Editing a nanobody against an FtsK domain-containing protein from Microbacterium

The surface that this nanobody covered on its target, an FtsK domain-containing protein from Microbacterium, was built around a helix bearing both charged and nonpolar side chains. It extended onto neighboring strands and loops and part of a second helix. All structures and binding changes described here were predicted by computation, and none was observed in an experiment.

Target sequence: MATIQDLNKTLAAYGYAIIATPDADDAAKALTRAAESYLVRGDDVRVIDGASTGSFDGLVEQGAALATTAHAANRVIDQLTVELSHRRKRIGAQSWADMPKSTRPDRIVVFVDAYETITQSSIGRRLRLAEKAANIAGQGAAVGVFLVGFMRTVKPEQVSGGIAA

Starting nanobody (VHH, 119 residues): EVQLLESGGGLVQPGGSLRLSCAASGRSISDYDMAWFRQAPGKERELVSEIRTSGYITYADSVKGRFTISRDNSKNTLYLQMNSLKPEDTAVYYCNAFRIEKGSSEDYWGQGTLVTVSS

Co-folded model of the target and the binder:
């Protein structure tokens, strides 16, 4: 997995990251390490355990919020969609990154483990999770909401700003 | 902590009606996105209807026009009025209270109440 500095640069440049990590245990460790680095900064870290592995309970103890089902993931994404709209109104034409830290809203970083598993599940397809998550990825960074997805495989032509493991 | 107790399920003929109740204790339901889910044998659990803390209400396409979600904050109770029931509505119905914010994730479920629509 790339360093935390590489993830920060990717999020600054593209607003989101898709990380290919074929091994599920390696993905969980990488996600946990990355999430911890944002938690120590006081950021709002939300974790979607897309395969319901139970690997992220320790992050809850550190202050992360955790969703473990496709329905809970959908409610997190829907809440963030509303938050994006609310933040856009409050921030106006400013970019979140350019605001003084004392006045800008908390950075929200949403980690999605097993991204394709949950978005391509029966429930995930019915709820259009991939489409909703893509909207967060495309529009969230301007208002301080960032998405980091972990996938078993990523086709090269489908990756934008992603980091292959 | 929030405890949820569903009631009002039963056997009903097609075209009939039932009203489900979900009595909550521990905390006010006004602080939660409240929902009804259902699960038929051999199928995945699906959202039936949700009423968010904002008052915004959604329905699954299959129940629009037939089901009505409501809540009574004074009784701390969520309701589902089910009209024009069909055999495909047969399922265990679950009450859900959901809230997620920085540093907090709460996702409470009741034990379910069975609704059988049989011709």
């Amino acid at each position: 997995m790339a360093t935390i500095q590489d993830l920060n640069k990717t999020l600054a440049a593209y607003g989101y990251a898709i990380i290919a990590t074929p091994d599920a245990d390696d993905a969980a460790k990488a996600l946990t390490r990355a999430a911890e680095s944002y938690l120590v900064r006081g950021d709002d870290v939300r974790v979607i355990d897309g395969a319901s592995t139970g690997s992220f309970d320790g992050l809850v103890e550190q202050g992360a919020a955790l969703a473990t089902t496709a329905h809970a993931a959908n409610r997190v994404i829907d809440q963030l969609t509303v938050e994006l709209s609310h933040r856009r109104k409050r921030i106006g034409a400013q970019s979140w990154a350019d605001m003084p830290k004392s006045t800008r809203p908390d950075r929200i970083v949403v980690f999605v483990d097993a991204y394709e598993t949950i978005t391509q599940s029966s429930i995930g397809r019915r709820l259009r999770l991939a489409e909703k998550a893509a909207n967060i990825a495309g529009q969230g960074a301007a208002v301080g909401v960032f998405l980091v997805g972990f996938m078993r495989t990523v086709k090269p032509e489908q990756v934008s700003g992603g980091i292959a493991a | 902590e929030v405890q949820l107790l569903e009631s009002g399920g039963g056997l009903v003929q097609p075209g009939g009606s039932l009203r489900l109740s979900c009595a909550a204790s521990g905390r006010s339901i006004s602080d939660y996105d409240m929902a009804w889910f259902r699960q038929a044998p051999g199928k995945e659990r699906e959202l039936v209807s949700e009423i968010r803390t904002s008052g915004y209400i959604t329905y699954a396409d299959s129940v629009k026009g037939r089901f009505t979600i409501s809540r009574d904050n004074s009784k701390n109770t969520l309701y589902l009025q089910m009209n024009s029931l069909k055999p495909e509505d047969t399922a265990v119905y679950y009450c859900n209270a959901f809230r997620i914010e920085k540093g907090s994730s709460e996702d409470y479920w009741g034990q379910g109440t069975l609704v059988t629509v049989s011709s």

Residues are numbered sequentially along each chain, without an antibody numbering scheme. In the starting model, binder Glu50, Asn96 and Phe98 gathered around target Arg75, while binder Arg52 paired with target Asp78 about one helical turn away. The rest of CDR3 reached across the target's strands and loops, and framework residues Phe37 and Glu44 rested against target His71 and Ile123, respectively. Each step was made from, and compared with, the parent sequence, meaning the best design up to that point.

The first step made R52Q and Y56E in the binder's CDR2. Arg52 had formed a salt bridge with target Asp78, whereas Tyr56 had no steady partner. Predicted binding was weaker, and the parent sequence was kept. The variant could not be placed reliably on the target. Glutamine may have given up the charge pairing with little in return, although the two edits were not separated.

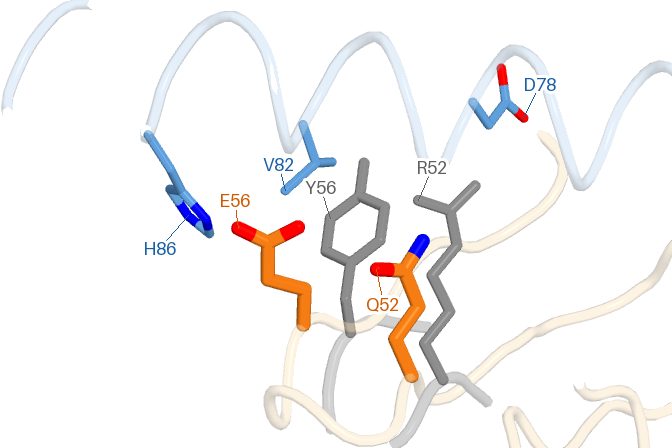
R52Q and Y56E are shown near target Asp78, Val82 and His86, with old side chains in gray, new ones in orange and target residues in blue. In every panel, a dashed line is a polar contact in that particular model; a bond that most other predictions lack is treated as absent in the text.

The second step combined R52Y, T53V, I57E and E101V. Beyond the bridge from Arg52 to target Asp78, Glu101 had grazed target Arg46 and Ala65, and Thr53 and Ile57 had made no lasting contact. The calculation strongly disfavored this set. No dependable model of the complex emerged, so the contacts could not show which edit was responsible.

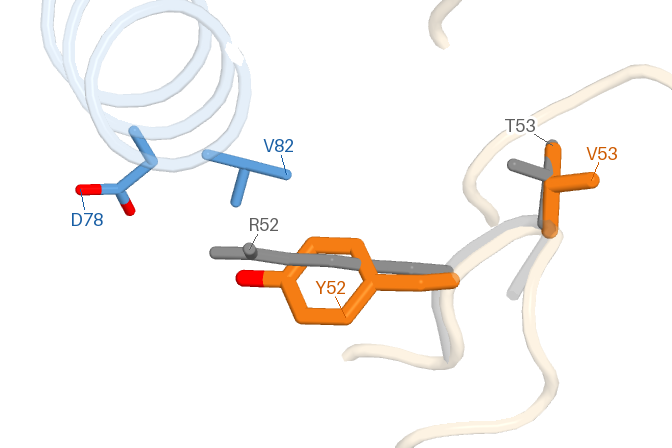
R52Y and T53V are overlaid on the parent's pose beside target Asp78 and Val82.

The third step introduced F98D and D107P in CDR3. Phe98 had lain against target Ala72 and Arg75, while Asp107 had no regular contact. The pair was predicted to be highly deleterious. Its binding geometry was uncertain, but a small, charged aspartate probably could not replace the ring's broad packing surface, and proline may also have distorted the loop.

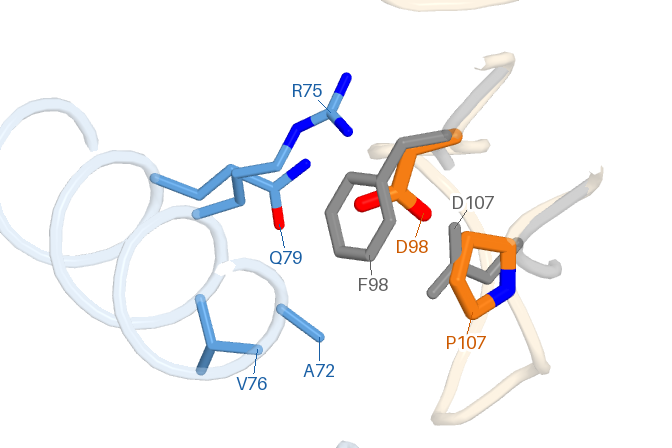
F98D and D107P are superimposed on the parent's pose with target Ala72, Arg75, Val76 and Gln79.

In the fourth step, E50L and S105T altered two polar contacts: the salt bridge from Glu50 to target Arg75, and the hydrogen bond from Ser105 to the backbone of target Leu66. That serine had also nestled against target Ala65 and Leu66. The edits were expected to hurt. No clear arrangement was obtained, though leucine cannot pair with a charge, and threonine's extra methyl group might have crowded the strand.

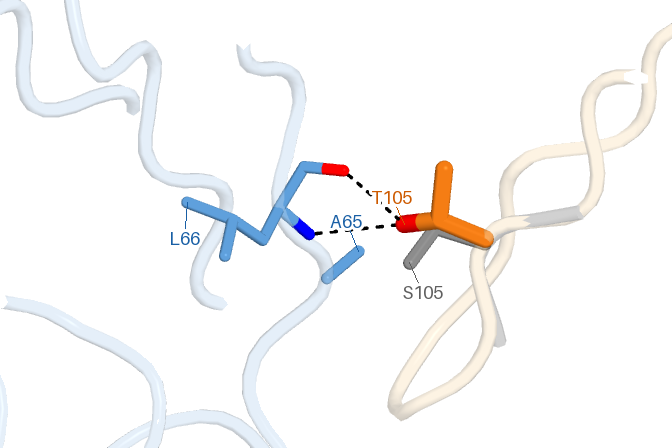
S105T is shown next to target Ala65 and Leu66.

The fifth step made R52H, I100Q, K102Y and S105E. Arg52 and Ser105 had held target Asp78 and Leu66, and Ile100 had sat against target Ala65 and Val76. Lys102 had run along target Asp44, hydrogen bonding to the backbone of target Gly42 and forming a salt bridge with target Asp106. Predicted binding was much weaker. The new contacts were unresolved, but plausible costs included a polar group on a nonpolar patch and the loss of a positive charge from an acidic one.

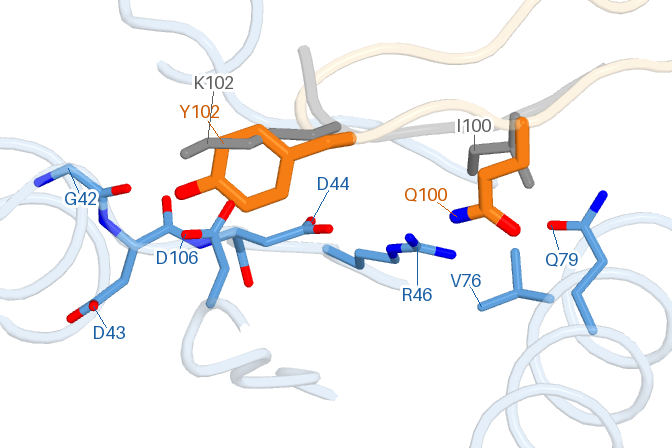
I100Q and K102Y are laid onto the parent's pose among target residues including Gly42, Asp44, Val76 and Asp106.

The sixth step paired Y56E with E101R. Tyr56 had no consistent contact, and Glu101 had only brushed target Arg46 and Ala65. This pair was favored by the calculation, and both edits entered the parent sequence. The contacts did not explain the gain: Glu56 still lacked a steady partner, and Arg101 brushed the same two residues. The presence of Y56E here pointed toward R52Q as the liability in the first step, unless E101R had masked a cost.

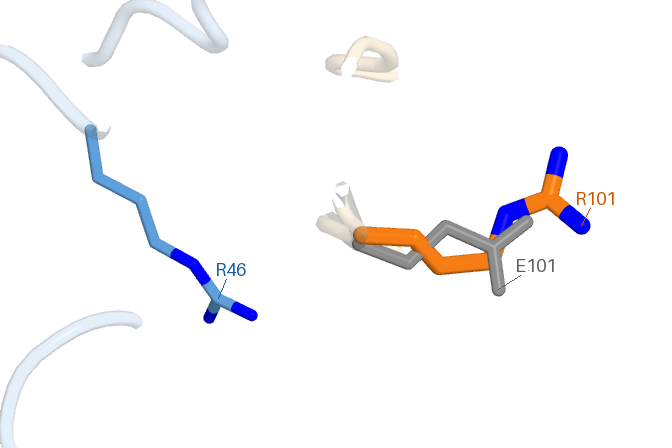
E101R is shown beside target Arg46.

The seventh step brought together R52D, N96E, I100T and S104F. Arg52 had leaned on and paired with target Asp78, Asn96 had hydrogen bonded to target Arg75, Ile100 had covered target Ala65 and Val76, and Ser104 had skimmed that alanine. The set was predicted to diminish binding sharply and was dropped. Without a trustworthy structure, repulsion between Asp52 and target Asp78 and reduced nonpolar contact at binder position 100 remained only possible causes.

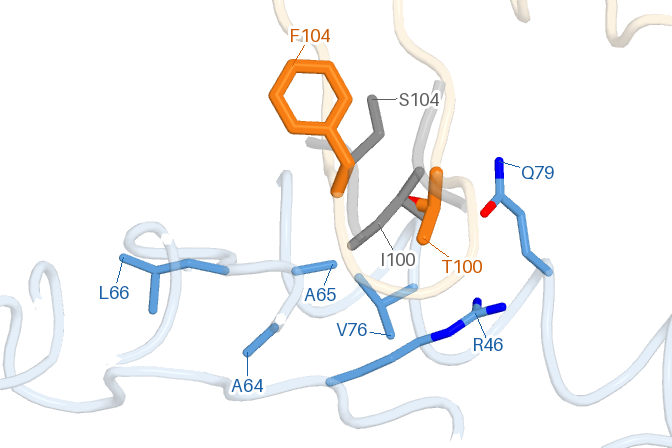
I100T and S104F are overlaid on the parent's pose near target Ala64, Ala65, Leu66 and Val76.

The eighth step consisted of D33H, N96S, F98L and I100V. In the parent sequence, Asp33 of CDR1 and Asn96 had hydrogen bonded to target Gln79 and Arg75, respectively, while Phe98 and Ile100 together covered target Ala65, Ala72, Arg75 and Val76. The calculation heavily disfavored the variant. It yielded no reliable placement, and shrinking three CDR3 side chains at once may have left the center of the interface poorly filled.

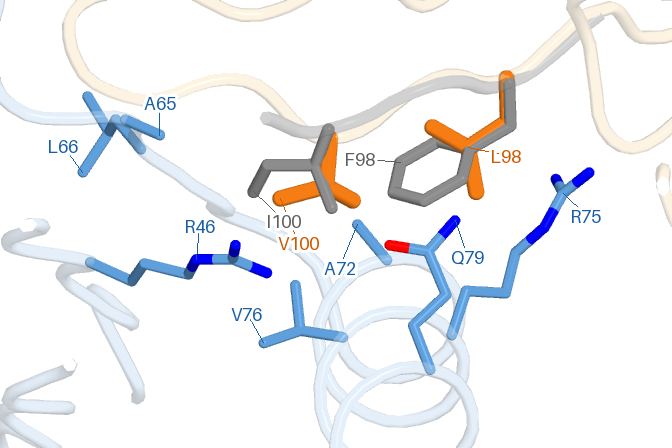
I100V and F98L are superimposed on the parent's pose with target Ala65, Ala72, Arg75 and Val76.

The ninth step applied E50N and I100H, replacing the glutamate paired with target Arg75 and the isoleucine on target Ala65 and Val76. These edits were expected to hurt considerably. Where the variant would sit was unclear. Asparagine lacks the complementary charge and histidine is flatter and more polar than isoleucine, so either could have contributed.

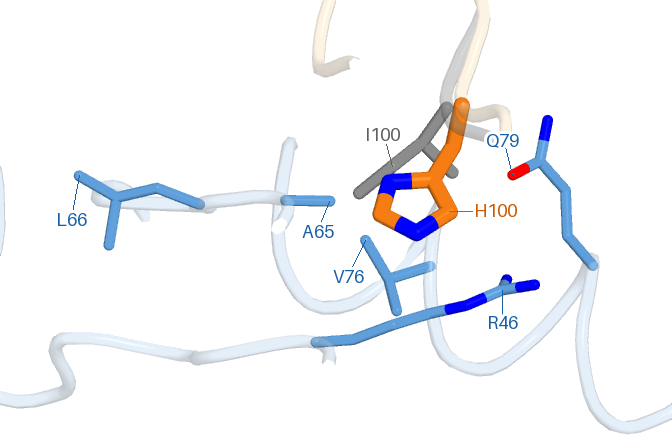
I100H is shown among target Arg46, Ala65, Leu66, Val76 and Gln79.

The tenth step made R101Y and D107S. Both old residues had made only glancing contact, Arg101 with target Arg46 and Ala65, and Asp107 with target Ala72. Predicted binding was far weaker. No firm model resulted, and such light contacts did not account for so large a loss. An effect on the shape of CDR3 was one possibility.

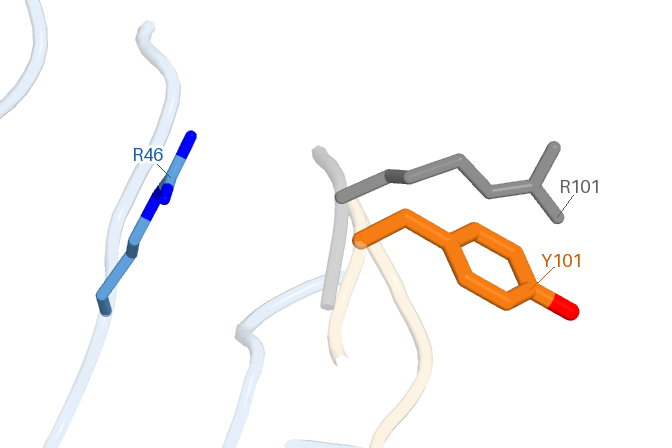
R101Y is shown alongside target Arg46.

The eleventh step joined F98D to S105Y. Phe98 had pressed against target Ala72 and Arg75, and Ser105 had bonded to the backbone of target Leu66. The combination was predicted to be strongly deleterious. Its contacts could not be assigned. A second large loss involving F98D suggested that the ring mattered, although a bulky tyrosine might also have failed to fit where serine approached the strand.

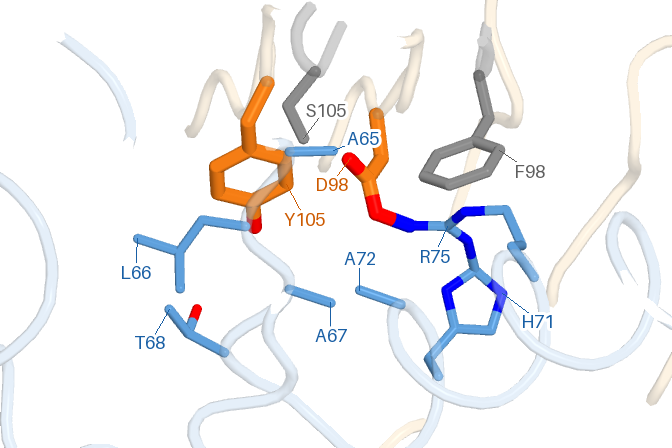
S105Y and F98D are shown with target residues including Leu66, His71, Ala72 and Arg75.

In the twelfth step, R52Y and I100V replaced the arginine on target Asp78 and the isoleucine on target Ala65 and Val76. They were predicted to diminish binding greatly. The model settled on no convincing geometry. Valine is only one carbon smaller than isoleucine, so the result suggested a closely fitted site at binder position 100, a poor match for tyrosine at 52, or both.

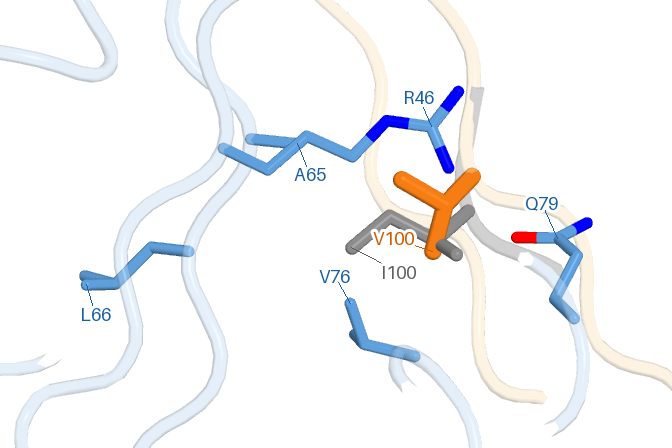
I100V is shown near target Ala65, Leu66 and Val76.

The thirteenth step made D33N, F98H, I100L and S105R. Asp33 and Ser105 had supplied hydrogen bonds to target Gln79 and Leu66, while Phe98 and Ile100 had supplied the packing around target Ala72 and Val76. The set was strongly disfavored by the calculation. With the complex poorly defined, the likely reasons were a more polar ring, a differently branched aliphatic chain or a long arginine in place of a small serine.

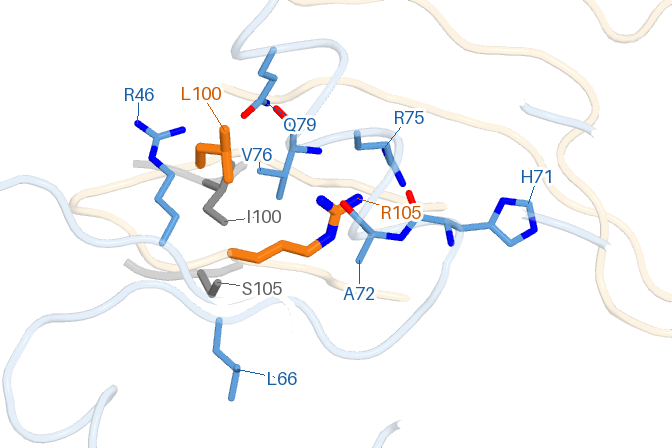
S105R and I100L are laid onto the parent's pose near target Leu66, His71, Ala72 and Val76.

The fourteenth step combined E50T, K102G, G103A and S104A. Glu50 and Lys102 had formed salt bridges with target Arg75 and Asp106, Gly103 had shared a backbone hydrogen bond with target Gly63, and Ser104 had lightly touched target Ala65. Much weaker binding was predicted. No secure placement was found. Removing both charged side chains was probably costly, and alanine may have restricted a backbone shape available to glycine.

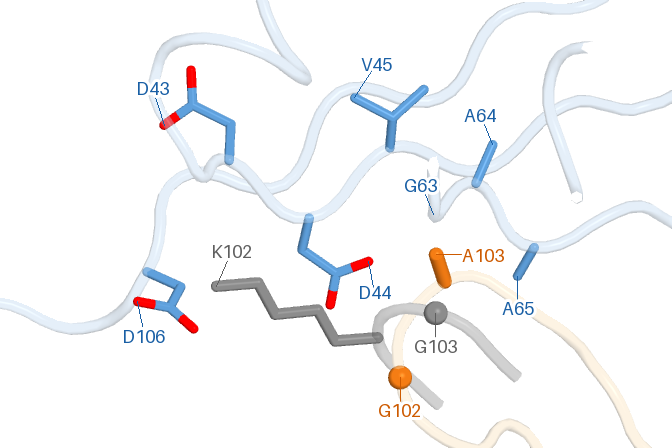
K102G and G103A are overlaid on the parent's pose with target Asp44, Gly63 and Asp106.

The fifteenth step introduced D31N, R52F, S54T and R99L. Of the old residues, only Arg52 had engaged the target steadily, at Asp78. The set was predicted to boost binding, and all four edits joined the parent sequence. Phe52 lay against target Asp78, Gln79 and Val82, and Thr54 just reached that valine, while Asn31 and Leu99 had no stable contacts. Elsewhere, binder Glu44 gained a hydrogen bond to target Ser122, and binder Glu50 came against target Asp78 despite their like charges. The salt bridge from position 52 was thus dispensable in this setting. Broader packing along the helix plausibly replaced it, although no single edit could be credited.

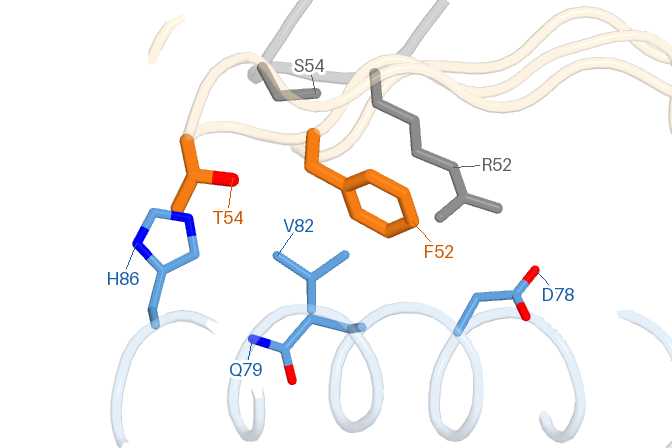
R52F and S54T are shown with target Asp78, Gln79, Val82 and His86.

The sixteenth step made T53S and T58L at two CDR2 threonines that had lacked steady target contacts. The pair was predicted to be beneficial and was kept. Ser53 had no regular partner either, but Leu58 now rested on target Asp78. Binder Arg101 also settled against target Arg46, while binder Phe37 lost a contact with target Arg75. The longer leucine may have extended the covered surface, though its effect was not separated from that of T53S.

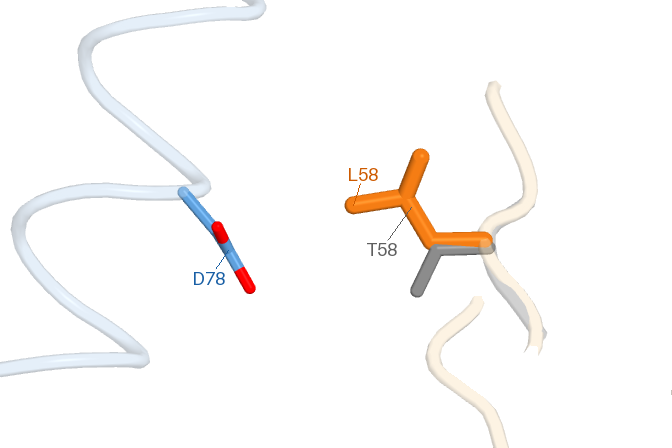
T58L is shown beside target Asp78.

That step produced the best design overall, which the calculation favored strongly over the start. It carried D31N, R52F, T53S, S54T, Y56E, T58L, R99L and E101R. In its confidently modelled interface, binder Thr54 and Glu56 both reached target His86, with Glu56 hydrogen bonding to it and also lying against target Val82.

Final nanobody: EVQLLESGGGLVQPGGSLRLSCAASGRSISNYDMAWFRQAPGKERELVSEIFSTGEILYADSVKGRFTISRDNSKNTLYLQMNSLKPEDTAVYYCNAFLIRKGSSEDYWGQGTLVTVSS

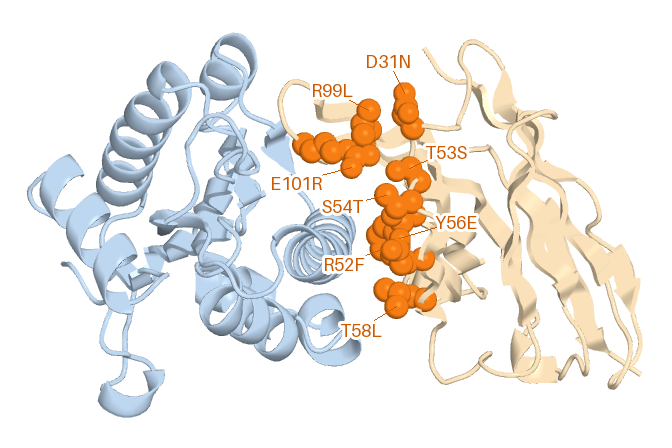
The whole final complex is shown with the target in pale blue, the binder in pale orange and side chains that differ from the start as orange spheres.

Taken together, the predictions favored a binder that surrounded target Arg75 with an acidic side chain at position 50, a hydrogen-bonding asparagine at 96 and a phenylalanine at 98. Along CDR3 they favored isoleucine at 100 for the nonpolar patch around target Ala65 and Val76, lysine at 102 for target Asp44 and Asp106, and small residues, Gly103 and Ser105, for bonding to the target backbone. Every variant that altered these positions was disfavored, although always with several edits at once, so the individual requirements remained inferences.

The room for predicted gains appeared mainly along the target helix from Asp78 to His86, which the binder covered with Phe52, Thr54, Glu56 and Leu58. The predictions favored keeping that group along with Arg101, and gave no support to glutamine, histidine, aspartate or even tyrosine at binder position 52. They argued against removing the charges at 50 and 102, making 98 and 100 smaller or more polar, and adding bulk at 105.